Interviewer: A proline followed by two glycines marks a loop on our target, a lactococcin 972 family bacteriocin from Agathobacter rectalis. The binder is a 66-residue minibinder.

Target: MMGLKGKLGTALLSASMLGMLIGTPVQAASSVSGKINSSTCSGSVSYAYAPGGACNGIQAKTIFGNGGTLKVKATVYYKVNGKSYTNQASDSSRGGGVSAIARNKDFGNVYGGTGWHYIKSGAYTWENNTKIGTTW

Starting binder: DVVSGDAPALLRRLKDIARRSYRREGLSEADLQRDLAMLEAASKNRGVLFPFKVDGEPRLYRFEAQ

Here is the predicted structure of the unmutated complex.
Amino acid sequence: MMGLKGKLGTALLSASMLGMLIGTPVQAASSVSGKINSSTCSGSVSYAYAPGGACNGIQAKTIFGNGGTLKVKATVYYKVNGKSYTNQASDSSRGGGVSAIARNKDFGNVYGGTGWHYIKSGAYTWENNTKIGTTW
Amino acid sequence: DVVSGDAPALLRRLKDIARRSYRREGLSEADLQRDLAMLEAASKNRGVLFPFKVDGEPRLYRFEAQ
């Protein structure tokens, strides 16, 4: 659990799936949700796929329908010839959602990724992280 | 639920899946060749779990060491 870092009212699950619990039916390691002034916000991370099926990146999204300053950063973890590398992509929006896709390089084999999610709406700030794959 | 396989055999299988997907969608040969090159490079990373999507369903795959 990322404890006090922007995950208010949530609980942690085991390491095979990063997530949070708040008396709700579903939580996933690759997504996180919260509330800003009683309205739901969320962050998510997922694999991006080429048309042939191979994973060629990590997509991260930050969502808050009421809007504000929304930011996102995706980090892709990939391997080339046994050595690990990362790449990042970020974006921001004043609308209700924003996403970014971080692409592997040098035909690297994607094995995981993270998302960083930020929302500022009026006086409120919400910040959280998501993970997918073996990036702990 | 991981699909593991000997590297030459699994690589051939995944390339065939990619070729069928590109043919079915009428997509460019240049883009196909780039995706096939990515799979070739991935096959050299033995023991690494990686996601691959077949018919809309992602699964984890691994090229076995030797």

How do they meet?

Designer: The binder's first two helices and second strand gather around the target's Ala50 to Cys55 loop, with further contacts at the target's Tyr47, Tyr49, Phe107 and Asn109. Both chains have a Pro51. All structures and binding effects here are computed, and would take experiments to confirm.

Interviewer: The starting binder is our reference. Would A42D with F52Y help or hurt?

Designer: Hurt badly, by prediction. In the reference, the binder's Ala42, on the second helix, touches the target's Asn109, and its strand residue Phe52 lies against the target's Gly53 and Ala54. The variant finds no reliable placement, so neither swap can be singled out.

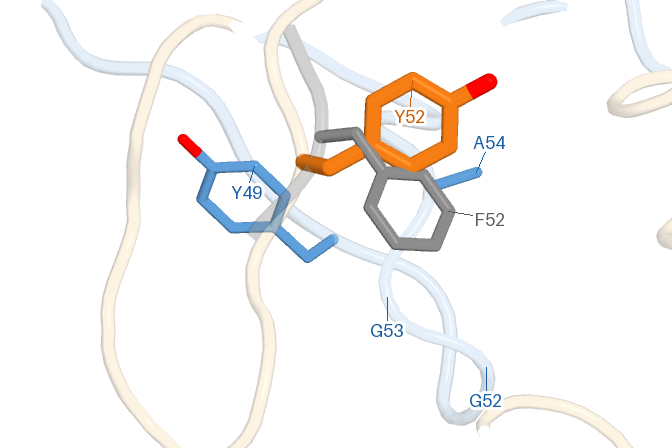
F52Y near the target's Gly53 and Ala54, with the old side chain gray, the new one orange and target residues blue. Only one of the repeated predictions is pictured each time, with dashes for its possible hydrogen bonds; a bond that most other predictions lack is treated as absent in the text.

Interviewer: True or false: F52L with K53R binds less tightly than the reference.

Designer: True, far less tightly in the prediction. These strand neighbours normally hold the target's loop, with binder Lys53 resting on target Tyr49 and pairing backbones with target Gly53. The swaps keep a greasy residue and a positive one, yet no dependable complex emerges.

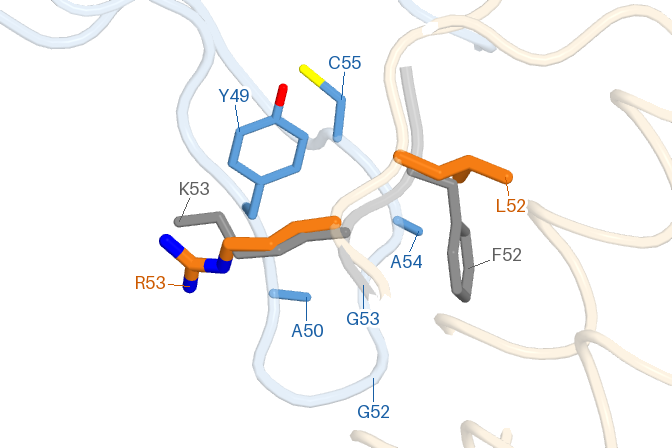
F52L and K53R beside the target's Tyr49 and Ala50 to Cys55 loop.

Interviewer: Should I expect D35E with E64I to boost binding?

Designer: Yes, a boost is predicted, and this becomes the reference. On the binder's second helix, Asp35 only grazes the loop. Glu35, one carbon longer, hydrogen-bonds to the backbone of the target's Gly52, Gly53 and Ala54. The binder's Pro51 also gains a backbone bond to target Cys55. Binder Ile64, on the third strand, makes no lasting contact, so glutamate's reach is the likelier cause, though the swaps come together.

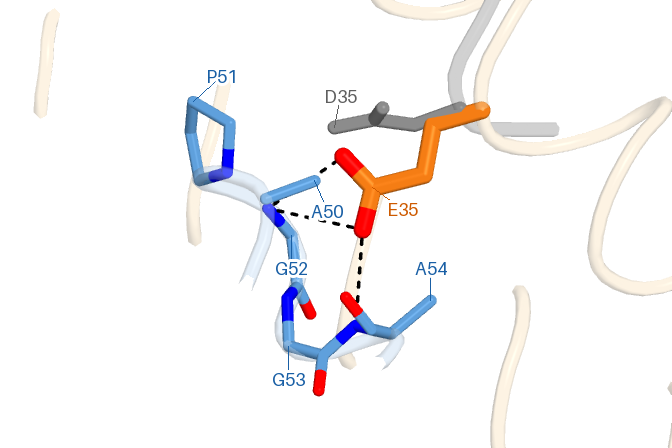
D35E beside the target's Ala50 to Ala54.

Interviewer: Is L10A with Y22F deleterious to binding?

Designer: Yes, it is predicted to be severely so. Both sit on the binder's first helix. Position 10 stays clear of the target, and Phe22 touches the target's Pro51 and Gly52 just as tyrosine does, but the binder shifts. Those contacts don't explain the loss; trimming the leucine might disturb the binder's own packing.

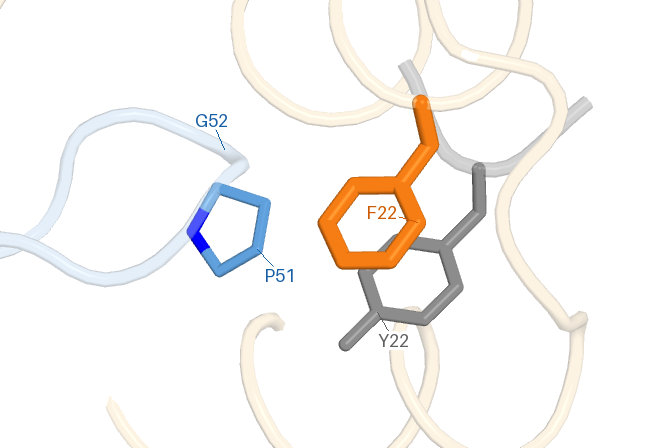
Y22F beside the target's Pro51 and Gly52.

Interviewer: I'm thinking about L27V with F52Y. Worth it?

Designer: Probably not; binding is predicted to fall steeply. Shortening the binder's loop residue Leu27 removes its contact with the target's Pro51. Binder Tyr52 still covers target Gly53 and Ala54, but its hydroxyl adds no bond to them, and the backbone bond to target Cys55 disappears.

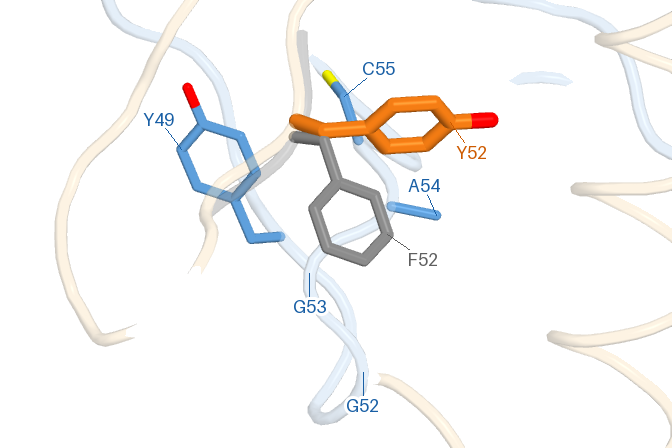
F52Y with the target's Tyr49 and Gly52 to Cys55.

Interviewer: Would E35V with F52M help or hurt this round?

Designer: The prediction says hurt. The binder's Val35 touches the target's Gly52, but its side chain cannot hydrogen-bond, so glutamate's three loop bonds go. Binder Met52 only skims the loop that the phenylalanine ring lies against. Either loss could matter.

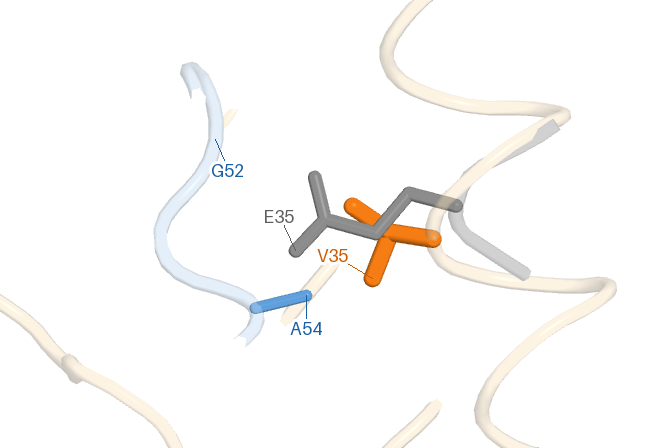
E35V near the target's Gly52 and Ala54, with the old binder laid onto the new pose.

Interviewer: True or false: A18V with A42R weakens binding.

Designer: True, as modelled. The binder's Val18, on the first helix, keeps alanine's contact with target Gly52. Binder Arg42 adds hydrogen bonds to the target's Asn109 and Cys55 backbone, but binder Leu39 and Phe50 come off target Ala54. The new bonds may come at the expense of close fit.

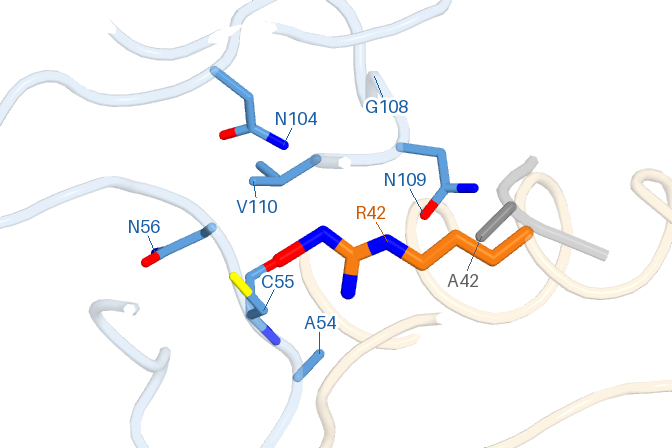
A42R among the target's Ala54, Cys55, Asn56 and Asn109.

Interviewer: Should I expect a boost from E35D with A42G?

Designer: No, expect a sharp decline. Back at aspartate, binder position 35 keeps its charge but loses its bonds to the target's loop, which again points to reach. Binder Gly42 trades packing against target Asn109 for a backbone bond, and glycine may also loosen the helix.

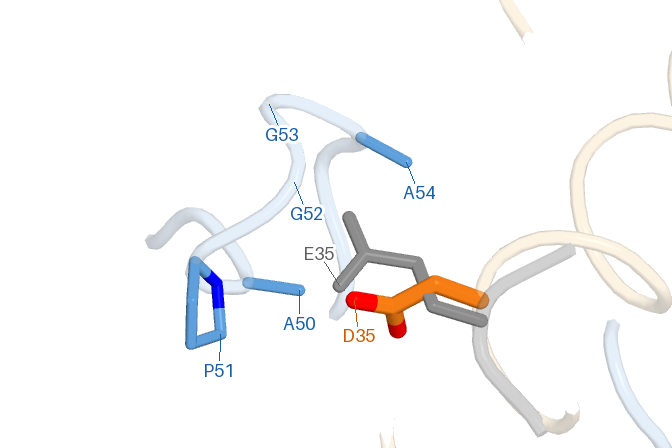
E35D beside the target's Ala50 to Ala54.

Interviewer: Is P51A with F52E deleterious?

Designer: Yes, heavily, according to the prediction. The binder's Pro51 normally sits against the target's Tyr47 and Cys55, with binder Phe52 on the loop next door. Losing both rings and adding a charge plausibly undermines that patch, but without a trustworthy placement the contacts can't confirm it.

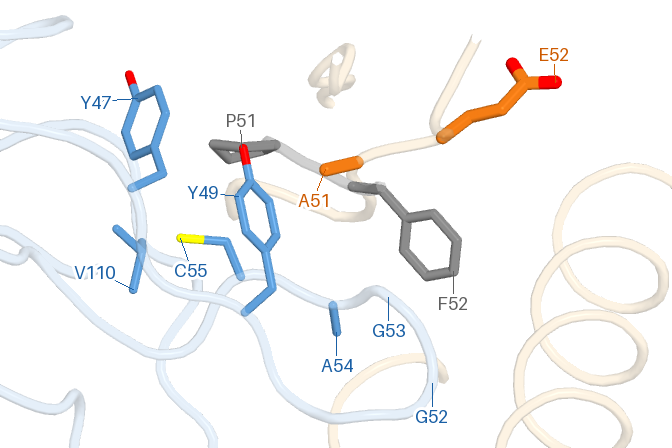
P51A and F52E near the target's Tyr47, Gly53, Ala54 and Cys55, with the variant laid onto the earlier pose.

Interviewer: What about L27V with F52H? Worth it?

Designer: Probably, yes. A gain is predicted, and both swaps enter the reference. Binder Val27 again loses touch with the target. Binder His52 keeps a ring against target Gly53 and Ala54 and also hydrogen-bonds to their backbone. The binder's Met38 and Ala42 gain backbone bonds to target Asn109, and its Arg34 meets target Phe107. The earlier L27V and F52Y variant differs only at position 52, so histidine clearly outdoes tyrosine, presumably because its ring nitrogens suit exposed backbone.

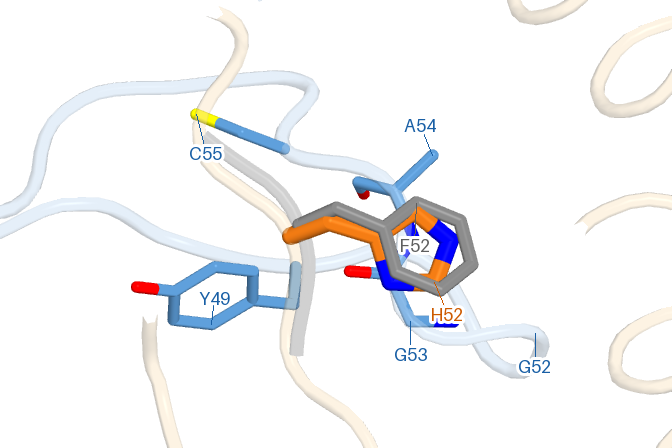
F52H with the target's Tyr49 and Gly52 to Cys55.

Interviewer: Would A41Y with P51Y help or hurt?

Designer: Hurt a great deal, in the model. On the second helix, binder Tyr41 reaches well beyond alanine, bonding to target Asn81 and packing against target Phe107. Binder Tyr51 keeps proline's contacts. However, the binder's Arg34 leaves target Phe107 and both new backbone bonds to target Asn109 vanish, so the bulk may displace the helix.

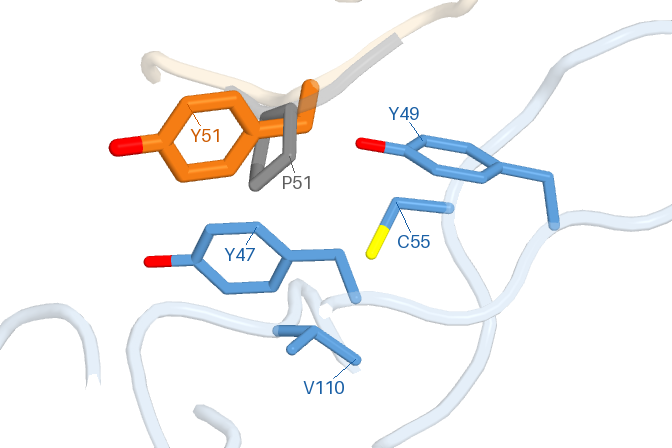
P51Y among the target's Tyr47, Tyr49, Cys55 and Val110.

Interviewer: True or false: Y22W with R34F binds less tightly.

Designer: True, and the predicted drop is large. The binder's Trp22 loses tyrosine's hold on target Pro51 and Gly52, perhaps because the larger ring fits poorly. Binder Phe34, on the second helix, simply takes over arginine's contact with target Phe107.

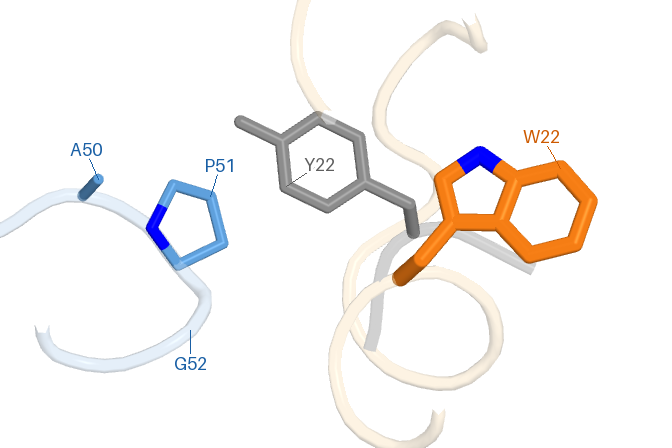
Y22W near the target's Ala50, Pro51 and Gly52.

Interviewer: Should E35N with K53R boost binding?

Designer: No, expect little change, so the reference stays. Binder Asn35 keeps just one loop bond, to target Ala54. Binder Arg53 preserves lysine's contacts and adds packing on target Gly53, while the binder's Val27 and Asp31 also meet the loop. Such gains may offset the lost bonds.

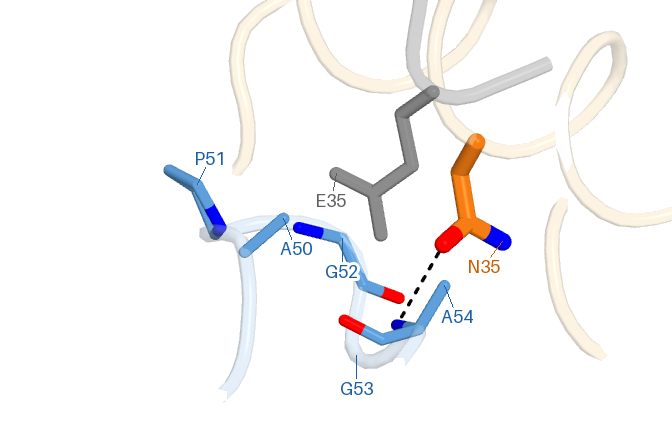
E35N beside the target's Ala50 to Ala54.

Interviewer: Is S21K with K53I deleterious?

Designer: Yes, that is the prediction. Binder Lys21, on the first helix, rests on target Gly52, which serine hardly reaches. Binder Ile53 keeps the contact with target Tyr49 and the backbone pairing. Elsewhere, the binder's Asn45 loses its bond to target Asn109, but the contacts at the swapped positions don't explain the decline.

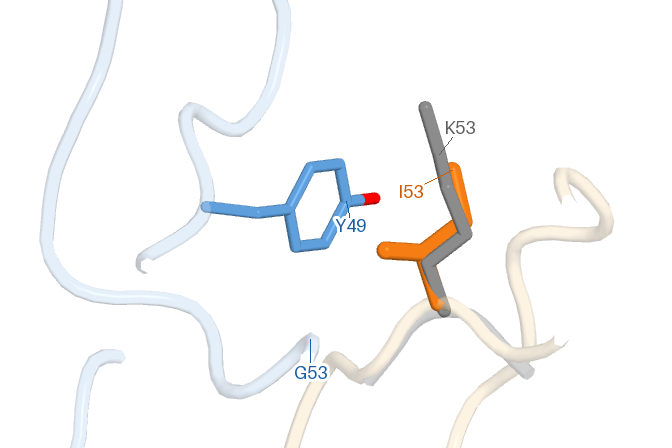
K53I beside the target's Tyr49 and Gly53, with the old binder laid onto the new pose.

Interviewer: I'm considering V48L with P51K. Worth it?

Designer: Not for binding; no real change is expected, and neither is kept. In a binder loop, Leu48 reaches target Asn109, whereas valine only brushes target Tyr111. Binder Lys51 retains proline's contacts and adds a bond to the backbone of target Val110. The second helix's two backbone bonds to target Asn109 go, so it looks like an even trade.

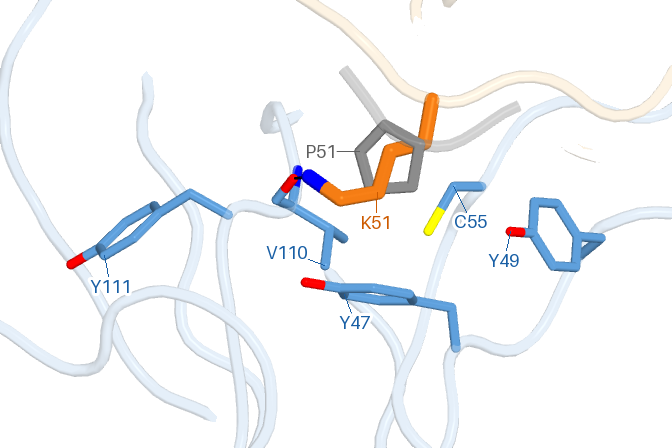
P51K among the target's Tyr47, Cys55 and Val110.

Interviewer: Would A42L with P58R help or hurt?

Designer: Hurt, going by the prediction. Binder Arg58, on the third strand, reaches target Tyr49 better than proline does. Binder Leu42 presses on target Asn109, but that residue's hydrogen bonds from binder positions 38, 42 and 45 all disappear. Leucine may crowd a polar spot.

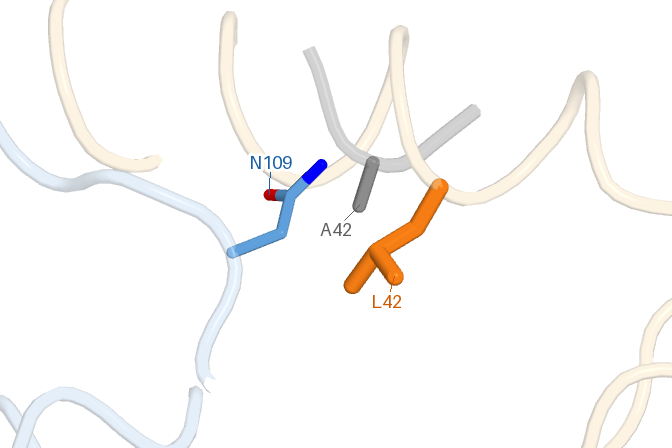
A42L beside the target's Asn109.

Interviewer: True or false: A18S with H52F loosens binding.

Designer: True, greatly so in the calculation. Binder Ser18 gains a bond to the backbone of target Gly52, which alanine only grazes. Binder Phe52 still covers target Gly53 and Ala54 but cannot make histidine's bonds to them, and binder Asn45 lets go of target Asn109.

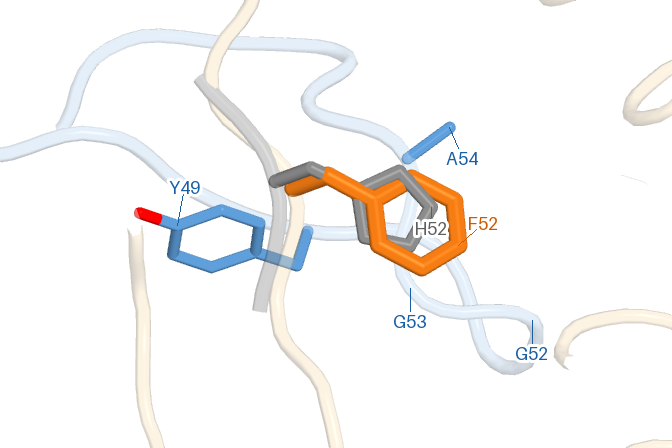
H52F near the target's Gly53 and Ala54, with the old binder laid onto the new pose.

Interviewer: Should I expect a boost from S21A with H52F?

Designer: No, expect a decline. Binder Ala21 settles against target Gly52, but histidine's loop bonds go again, along with the helix's backbone bonds to target Asn109. Two losing rounds share H52F, which suggests the polar ring matters, though neither tests it alone.

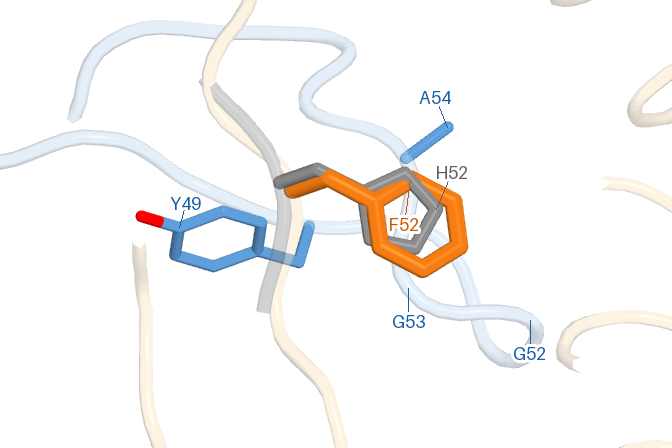
H52F with the target's Tyr49 and Gly52 to Ala54, the old binder laid onto the new pose.

Interviewer: Is A18T with E35M deleterious?

Designer: Yes, the predicted damage is large, and no credible complex forms. Methionine at binder position 35 has length but lacks glutamate's oxygens for bonding to the target's loop. Binder Thr18 also adds a branched side chain near target Gly52, so the cause remains uncertain.

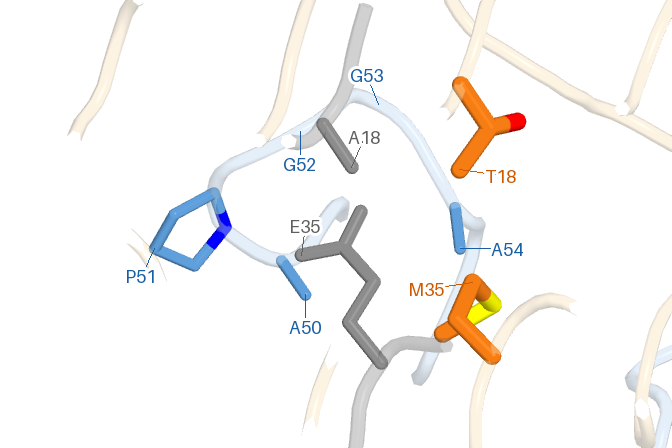
E35M and A18T near the target's Ala50 to Ala54.

Interviewer: Which design comes out best overall?

Designer: The one carrying L27V, D35E, F52H and E64I. It is predicted to bind far better than the start, with a confidently modelled interface.

Final binder: DVVSGDAPALLRRLKDIARRSYRREGVSEADLQRELAMLEAASKNRGVLFPHKVDGEPRLYRFIAQ

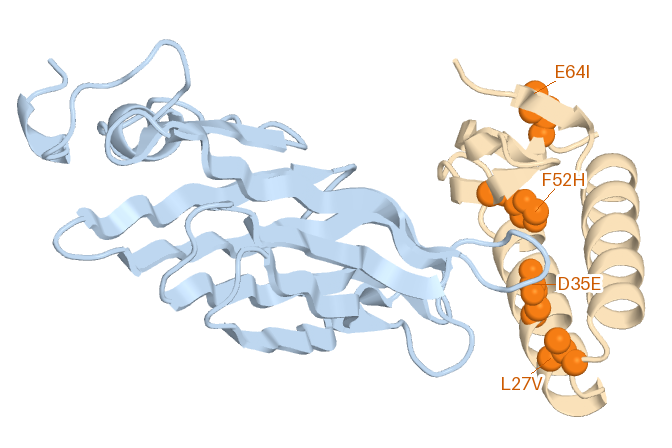
The final complex, with the target pale blue, the binder pale orange and side chains that differ from the start as orange spheres.

Interviewer: So what does this target want from a binder?

Designer: The predictions favor polar partners for the exposed backbone of its Gly52 to Ala54 stretch. On the binder, that means glutamate at 35 and histidine at 52, a ring that both packs and bonds. Asparagine at 35 holds level alongside Arg53, while variants with aspartate, valine or methionine there fall behind.

Around that centre, they favor the binder's Tyr22 against target Pro51, and a binder strand pairing with target Cys55 and Gly53 through positions 51 and 53. Proline or lysine can serve at 51, and lysine or arginine at 53. On the second helix, binder Arg34, Ala37 and Met38 cover target Phe107, while binder Met38, Ala42 and the following Asn45 bond to target Asn109.

They argue against replacing the binder's small alanines at 18, 41 and 42, changing its Tyr22, or putting a purely greasy residue at 52. Because swaps come in pairs, those cautions are inferences. Several variants add contacts and still lose ground, so the predictions favor additions that leave the bonds to the target's loop and Asn109 intact.